Student: Which surface does this 73-residue minibinder cover on its target, an HTH hxlR-type domain-containing protein from Actinomycetota?

The target is MEVTVSSCDVREVLDLVADKWSLFIVANLSDGPRRFTELKRAVDGVSQRMLTVTLRRLERDGILLRTVHAVMPPHVTYELTPLGTSLLHAAAPLIAWSNGNLEQVAAARAAYDAG

The starting binder is SKNTEIRPIDVEMPFEGTVYPLRLYVRVPKGGEAEAALARKAEEAQRLAREKPLAHLAVELQSLENYRELLAQ

Structure prediction before any mutation:
Amino acid sequence: MEVTVSSCDVREVLDLVADKWSLFIVANLSDGPRRFTELKRAVDGVSQRMLTVTLRRLERDGILLRTVHAVMPPHVTYELTPLGTSLLHAAAPLIAWSNGNLEQVAAARAAYDAG
Amino acid sequence: SKNTEIRPIDVEMPFEGTVYPLRLYVRVPKGGEAEAALARKAEEAQRLAREKPLAHLAVELQSLENYRELLAQ
């Protein structure tokens, strides 16, 4: 089976950024590898099921690397790939814009709804 | 918890040659400890923004959720 470029639409990549949990998880990996339980503790409100689903999607998309450490006892860590780090860099200005303009957007919305 | 409130702090985030003025919404305890907690969170957030801007994104994402919660009240 062959994976083609047409199977990865730009909208699918943008959906990754728009997903509630994906950016939280990716941001919490920015300081280095973490285990599942460390991520669950760091990402407030995420369920075990949602964390599992989201980590699989991020791994499938090449954003993070899941490593099984062949030691006794074995353990698993997750860490950003260079692609994952570049995704954070690309998202950072948009997130900053959002935090810097929330009140202006809210005011504009209130004015529209009043008219 | 129910003994907390959401308050704004202002942070300047330098990132890749641009300085972003952010208003972050953070959770602090209500009552007499509120102002001290707010000052500590502002100082920590500002330090994190300078030293680890990618890690600071987690704080920024949480701020957006806090703002949504504040609007629902």
């Amino acid at each position: 089976m062959e994976v083609t470029v047409s199977s990865c639409d730009v909208r699918e990549v943008l959906d990754l950024v728009a997903d509630k949990w994906s950016l939280f998880i990716v941001a919490n990996l920015s300081d280095g590898p973490r285990r599942f339980t460390e991520l669950k503790r760091a990402v407030d409100g995420v369920s075990q099921r949602m964390l599992t689903v989201t980590l699989r999607r991020l791994e499938r998309d090449g954003i993070l690397l899941r490593t099984v450490h062949a030691v006794m006892p074995p353990h698993v860590t997750y860490e950003l790939t260079p692609l994952g780090t570049s995704l954070l860099h690309a998202a950072a200005p948009l997130i900053a814009w959002s935090n810097g303009n929330l009140e202006q957007v809210a005011a504009a919305r209130a004015a529209y709804d009043a008219g | 918890s129910k003994n907390t409130e959401i308050r704004p702090i202002d942070v300047e985030m330098p990132f890749e040659g641009t300085v972003y003025p952010l208003r972050l919404y953070v959770r602090v305890p209500k009552g007499g400890e509120a102002e001290a907690a707010l000052a500590r969170k502002a100082e920590e957030a500002q330090r994190l923004a300078r030293e680890k801007p990618l890690a600071h994104l987690a704080v920024e994402l949480q701020s957006l959720e806090n703002y949504r919660e504040l609007l629902a009240q």

Tutor: A mostly helical patch. Target residues L23, F24, L88, A92, P93, I95 and A96 offer nonpolar surface, alongside polar D31, H89, N99 and E103. The binder meets it mainly with two strands and its second helix. Every structure and outcome here is a computed prediction, not a laboratory measurement.

Student: How does L61F affect the favourability of binding?

Tutor: It is predicted to go up. Binder L61, in the second helix, rests against target L23, F24 and I95. Phenylalanine keeps those and reaches target A27, so the ring probably fills this hydrophobic site better. Nearby, binder Q62 gains a hydrogen bond to target D44, and target N99 bonds to the backbone of binder R23 instead of to binder E60 and S63. This becomes the best design so far.

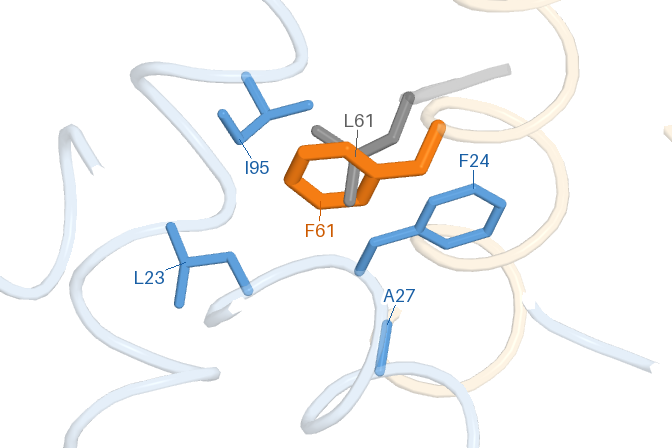
L61F is shown with the old side chain gray, the new one orange, and target L23, F24, A27 and I95 blue. In every panel, a dashed line is a polar contact in that particular model; only those that persist from model to model count as bonds in the text.

Student: Would A55R make a stronger or a weaker candidate?

Tutor: Neither; its predicted binding is equivalent. Binder A55, early in the second helix, only grazes target S30 and D31. Arginine makes a backbone hydrogen bond with S30 but brings its charge near target R34, and the bond between binder R23 and target N99 is lost. These effects may cancel, and the change is not kept.

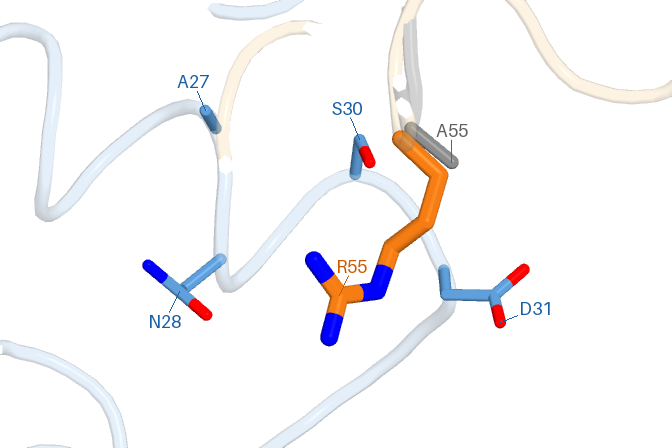
A55R is shown with target A27, N28, S30 and D31.

Student: What does Y67R do to the interaction?

Tutor: Nothing notable; the modelled interaction holds. Both side chains lie against target L102 from the second helix, so arginine's long aliphatic stem can apparently stand in for the ring. The binder keeps Y67.

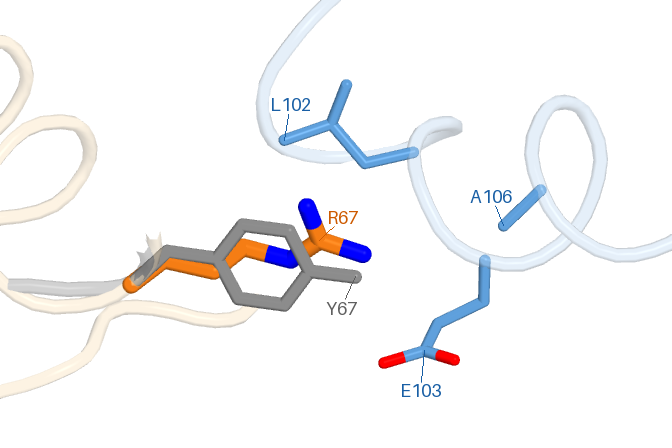
Y67R is shown with target L102, E103 and A106.

Student: How do Y20R, L22Y and R23L together alter the interaction?

Tutor: It is predicted to diminish. All three sit in the binder's second strand. Position 20 gives up its packing against target P93 and A96, position 22 trades target A96 for G100, and position 23 loses its backbone bond to target N99 and its salt bridge to target E103. Binder F15 also leaves target H89, A92 and P93. The strands seem to lift away, outweighing some new helix contacts, though no single change can be blamed. None is kept.

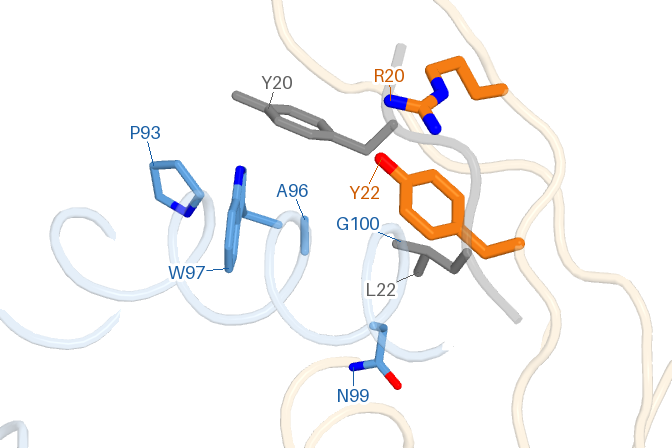
L22Y and Y20R are shown with target P93, A96, W97, N99 and G100.

Student: Is F61K favourable or unfavourable for binding?

Tutor: Strongly unfavourable in the prediction. Binder F61 touches target L23, F24, A27 and I95, whereas the lysine variant cannot be placed reliably on the target. Burying a charge among those nonpolar groups is probably costly, so phenylalanine stays.

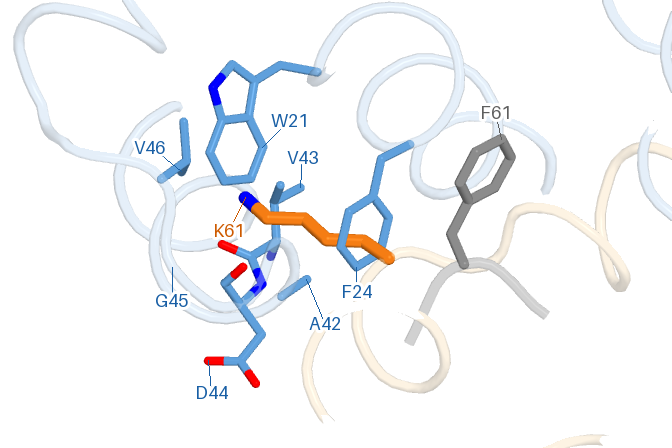
F61K is overlaid on the earlier design's pose, with target W21, F24, V43 and D44.

Student: True or false: N66F strengthens binding.

Tutor: False; computed binding is essentially unchanged. Either residue at this helix position only brushes target D44, so the ring appears to have little to pack against. The binder keeps N66.

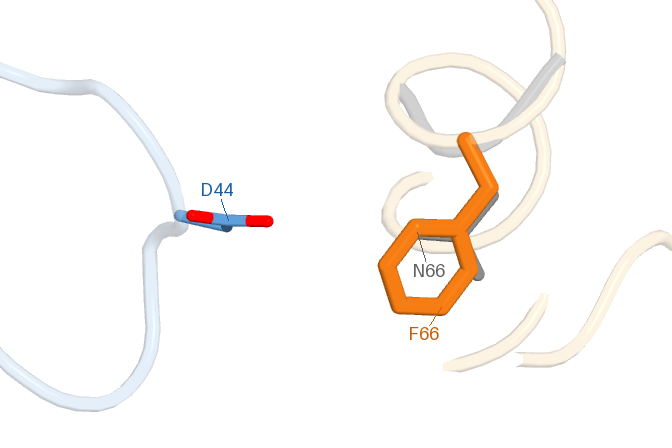
N66F is shown with target D44.

Student: How do R23N, K52R and S63H affect the favourability of binding?

Tutor: It is predicted to fall sharply. Beforehand, binder R23 bonds to target N99 and pairs with target E103, binder loop residue K52 pairs with target D31, and binder S63 just reaches N99. Afterwards there is no dependable binding arrangement to inspect. Losing the R23 salt bridge or crowding N99 with histidine could contribute, but the causes cannot be separated. All three are dropped.

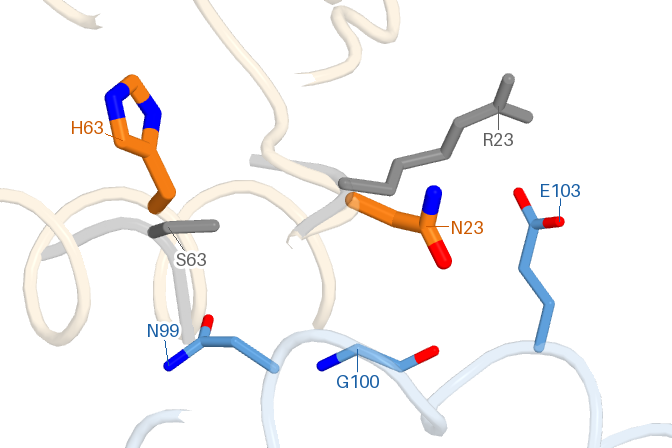
R23N and S63H are shown with target N99, G100 and E103.

Student: Would L24K, A58L and F61I make a stronger or a weaker candidate?

Tutor: Much weaker, the prediction suggests. In the best design so far, binder L24 on the second strand meets target N99, binder A58 fits against target A27 and N28, and binder F61 fills its hydrophobic site. The variant's placement is too uncertain to give new contacts. Added charge at 24, added bulk at 58 or the missing ring at 61 could each matter. None carries forward.

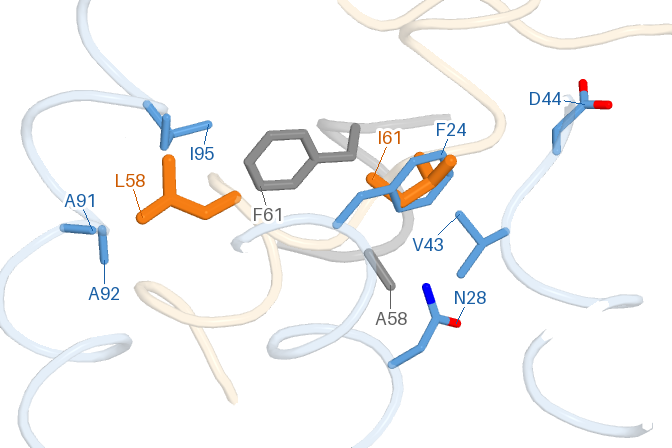
F61I and A58L are overlaid on the earlier design's pose, with target F24, N28, A92 and I95.

Student: What does L64E do to the interaction?

Tutor: It is expected to loosen it greatly. Binder L64, in the second helix, only skims target N99 and L102, yet with glutamate no convincing complex emerges. Those light contacts don't explain so large a loss, though a charge beside the hydrophobic interface may be poorly tolerated. Leucine stays.

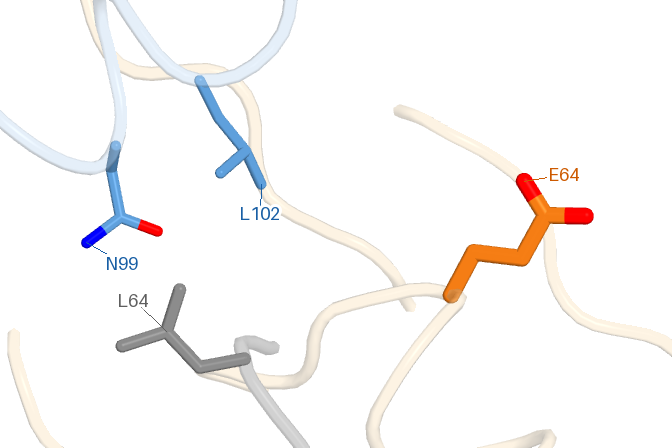
L64E is overlaid on the earlier design's pose, with target N99 and L102.

Student: How does E16G alter the interaction?

Tutor: It leaves the predicted interaction about the same. Binder E16, in a loop, touches target H89 and hydrogen bonds to it, while glycine makes no lasting contact. That bond seems to add little, perhaps because water competes for it. The change is not kept.

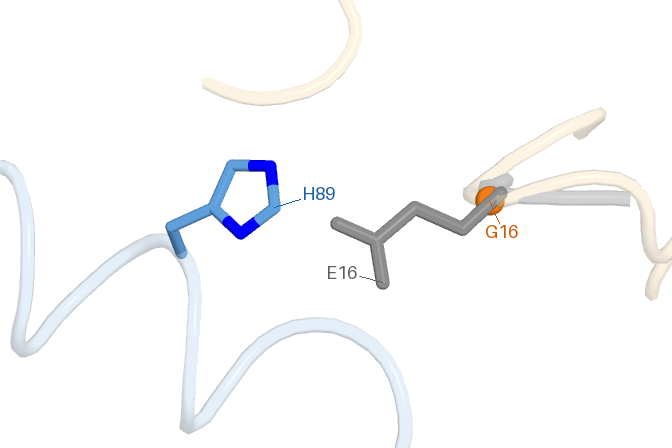
E16G is shown with target H89.

Student: Is F61N favourable or unfavourable?

Tutor: Very unfavourable for modelled binding. With the ring gone from target L23, F24, A27 and I95, the binder has no trustworthy position. Asparagine is neutral, so avoiding charge is not enough: the site appears to need nonpolar bulk. The binder keeps F61.

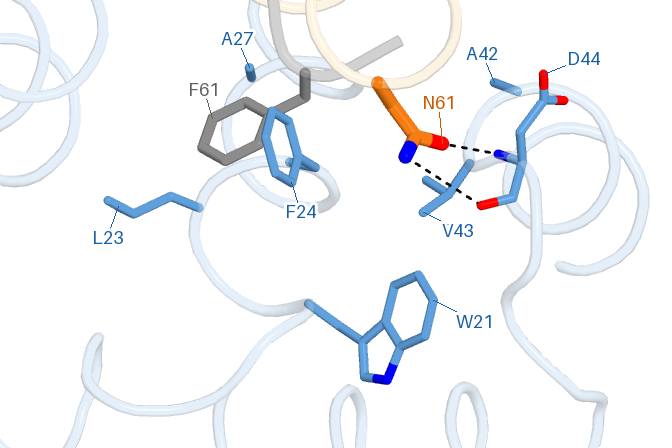
F61N is shown with target W21, L23, F24 and A27.

Student: True or false: A55R, H56M and L57I together strengthen binding.

Tutor: True, predicted binding improves. In the second helix, binder R55 now forms a salt bridge with target D31, which binder K52 releases. Binder I57 keeps leucine's contacts with target L88, A92 and I95 and adds target A27. Position 56 makes no persistent contact either way. Binder E60 gains a hydrogen bond to the backbone of target A96, while binder L22 and R23 lose contacts with target N99. Since A55R alone looks neutral, the gain probably needs at least one of the others. All three enter the best design so far.

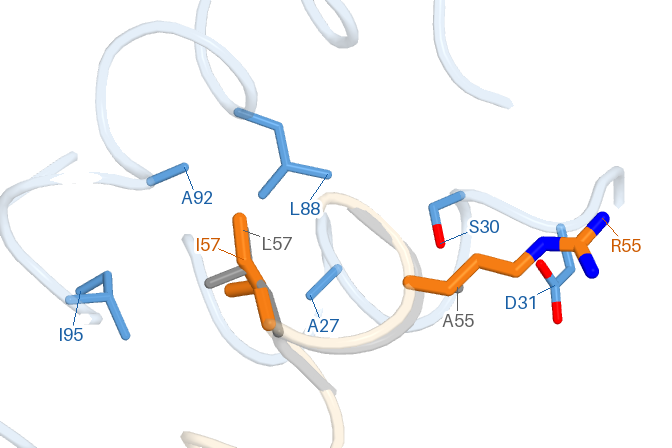
L57I and A55R are shown with target A27, D31, L88, A92 and I95.

Student: How does E60I affect the favourability of binding?

Tutor: It goes up in the prediction. Isoleucine gives up glutamate's hydrogen bond to target A96 but still lies against target I95 and N99. Binder L22 and R23 regain contact with N99, and R23 also packs against target E103. A branched nonpolar side chain probably suits the neighbourhood of I95 better than a partly buried carboxylate. This is now the best design so far.

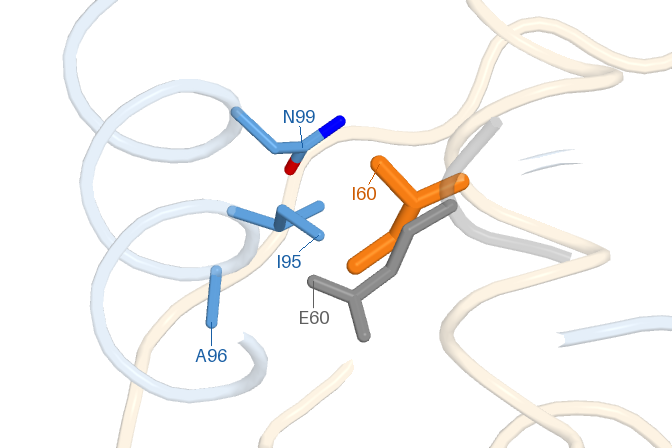
E60I is shown with target I95, A96 and N99.

Student: Would E16W, L54F and I60Q make a stronger or a weaker candidate?

Tutor: Far weaker, as modelled. Binder W16 retains glutamate's contacts with target H89, and binder F54, in the second helix, meets target L88 and H89 as leucine does. Binder Q60 keeps target I95 but loses N99. Renewed polarity at 60 or the larger rings might hurt, but the contacts hardly explain a drop this large. All three are discarded.

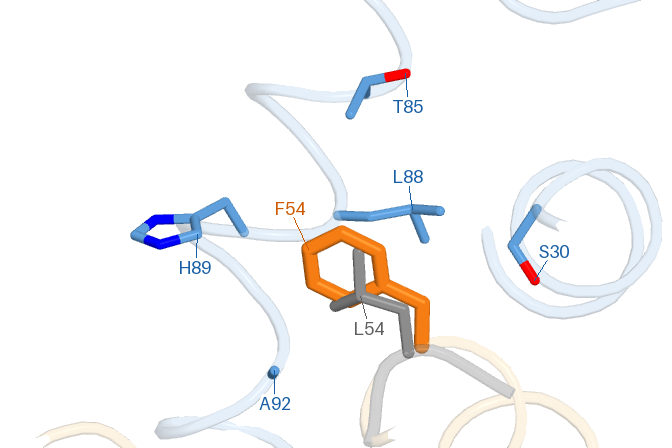
L54F is shown with target S30, T85, L88, H89 and A92.

Student: What does F61W do to the interaction?

Tutor: It is predicted to loosen it severely. Tryptophan keeps phenylalanine's contacts with target L23, F24 and I95 and adds a hydrogen bond to the backbone of target K20. Binder A58 gains target F24, while binder R23 stops packing against target E103. The contacts alone don't account for the loss; the larger ring may exceed the space available. Phenylalanine stays.

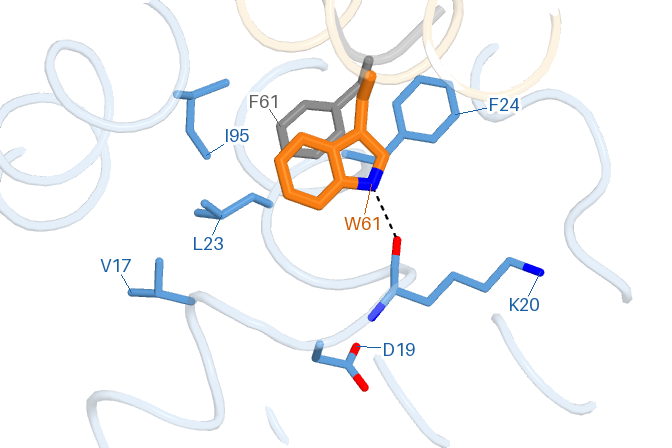
F61W is shown with target K20, L23, F24 and I95.

Student: How does I60S alter the interaction?

Tutor: The computed interaction is greatly diminished. Serine still touches target N99 but no longer reaches target I95. Elsewhere, binder K52 loses a salt bridge to target D31, binder R55 approaches the like-charged target R34, and binder E16 and R23 lose packing. Nonpolar bulk against I95 seems to help seat the whole binder, so isoleucine stays.

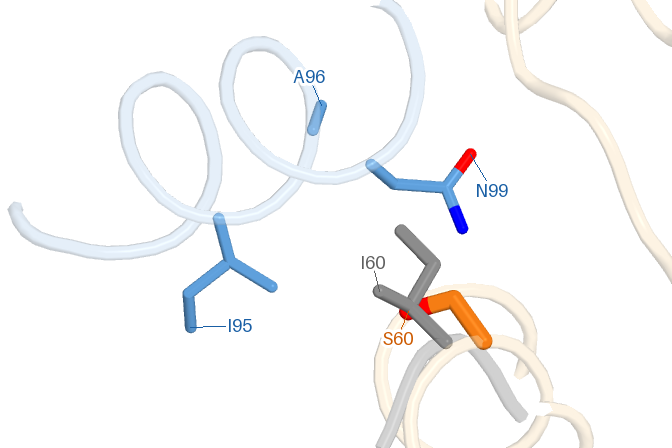
I60S is shown with target I95, A96 and N99.

Student: Which design is best overall?

Tutor: The one carrying A55R, H56M, L57I, E60I and L61F. It is predicted to bind far better than the start, with a confidently modelled interface.

Its sequence is SKNTEIRPIDVEMPFEGTVYPLRLYVRVPKGGEAEAALARKAEEAQRLAREKPLRMIAVIFQSLENYRELLAQ

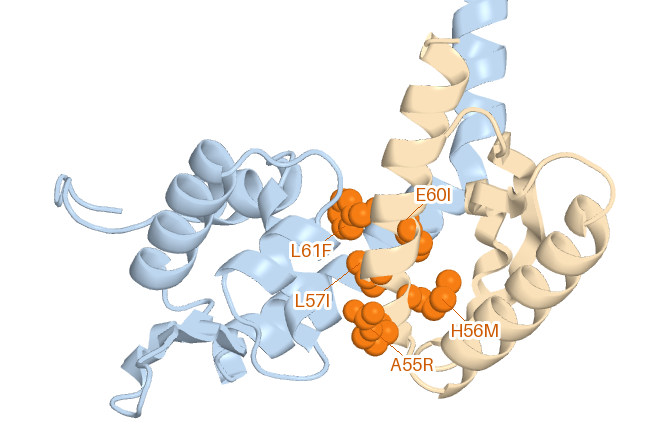
The final complex is shown with the target pale blue, the binder pale orange, and side chains that differ from the start as orange spheres.

Student: What does this target want from a binder?

Tutor: The predictions favour a closely fitted hydrophobic face on the second helix. That means phenylalanine at binder 61 against target L23, F24 and I95, and isoleucine at binder 60 against target I95 and N99. Binder I57 by target L88 and A92, and binder R55 by target D31, are supported only as a group with M56.

They also favour keeping binder L64 and the strand contacts: binder F15, Y20 and L22 over the target helix bearing P93 and A96, and binder R23 paired with target E103, although the strand evidence comes from combined changes. Binder positions 16, 66 and 67 each tolerate the single change tried. For predicted binding, avoid lysine, asparagine or oversized tryptophan at 61, small polar or acidic residues at 60, and glutamate at 64.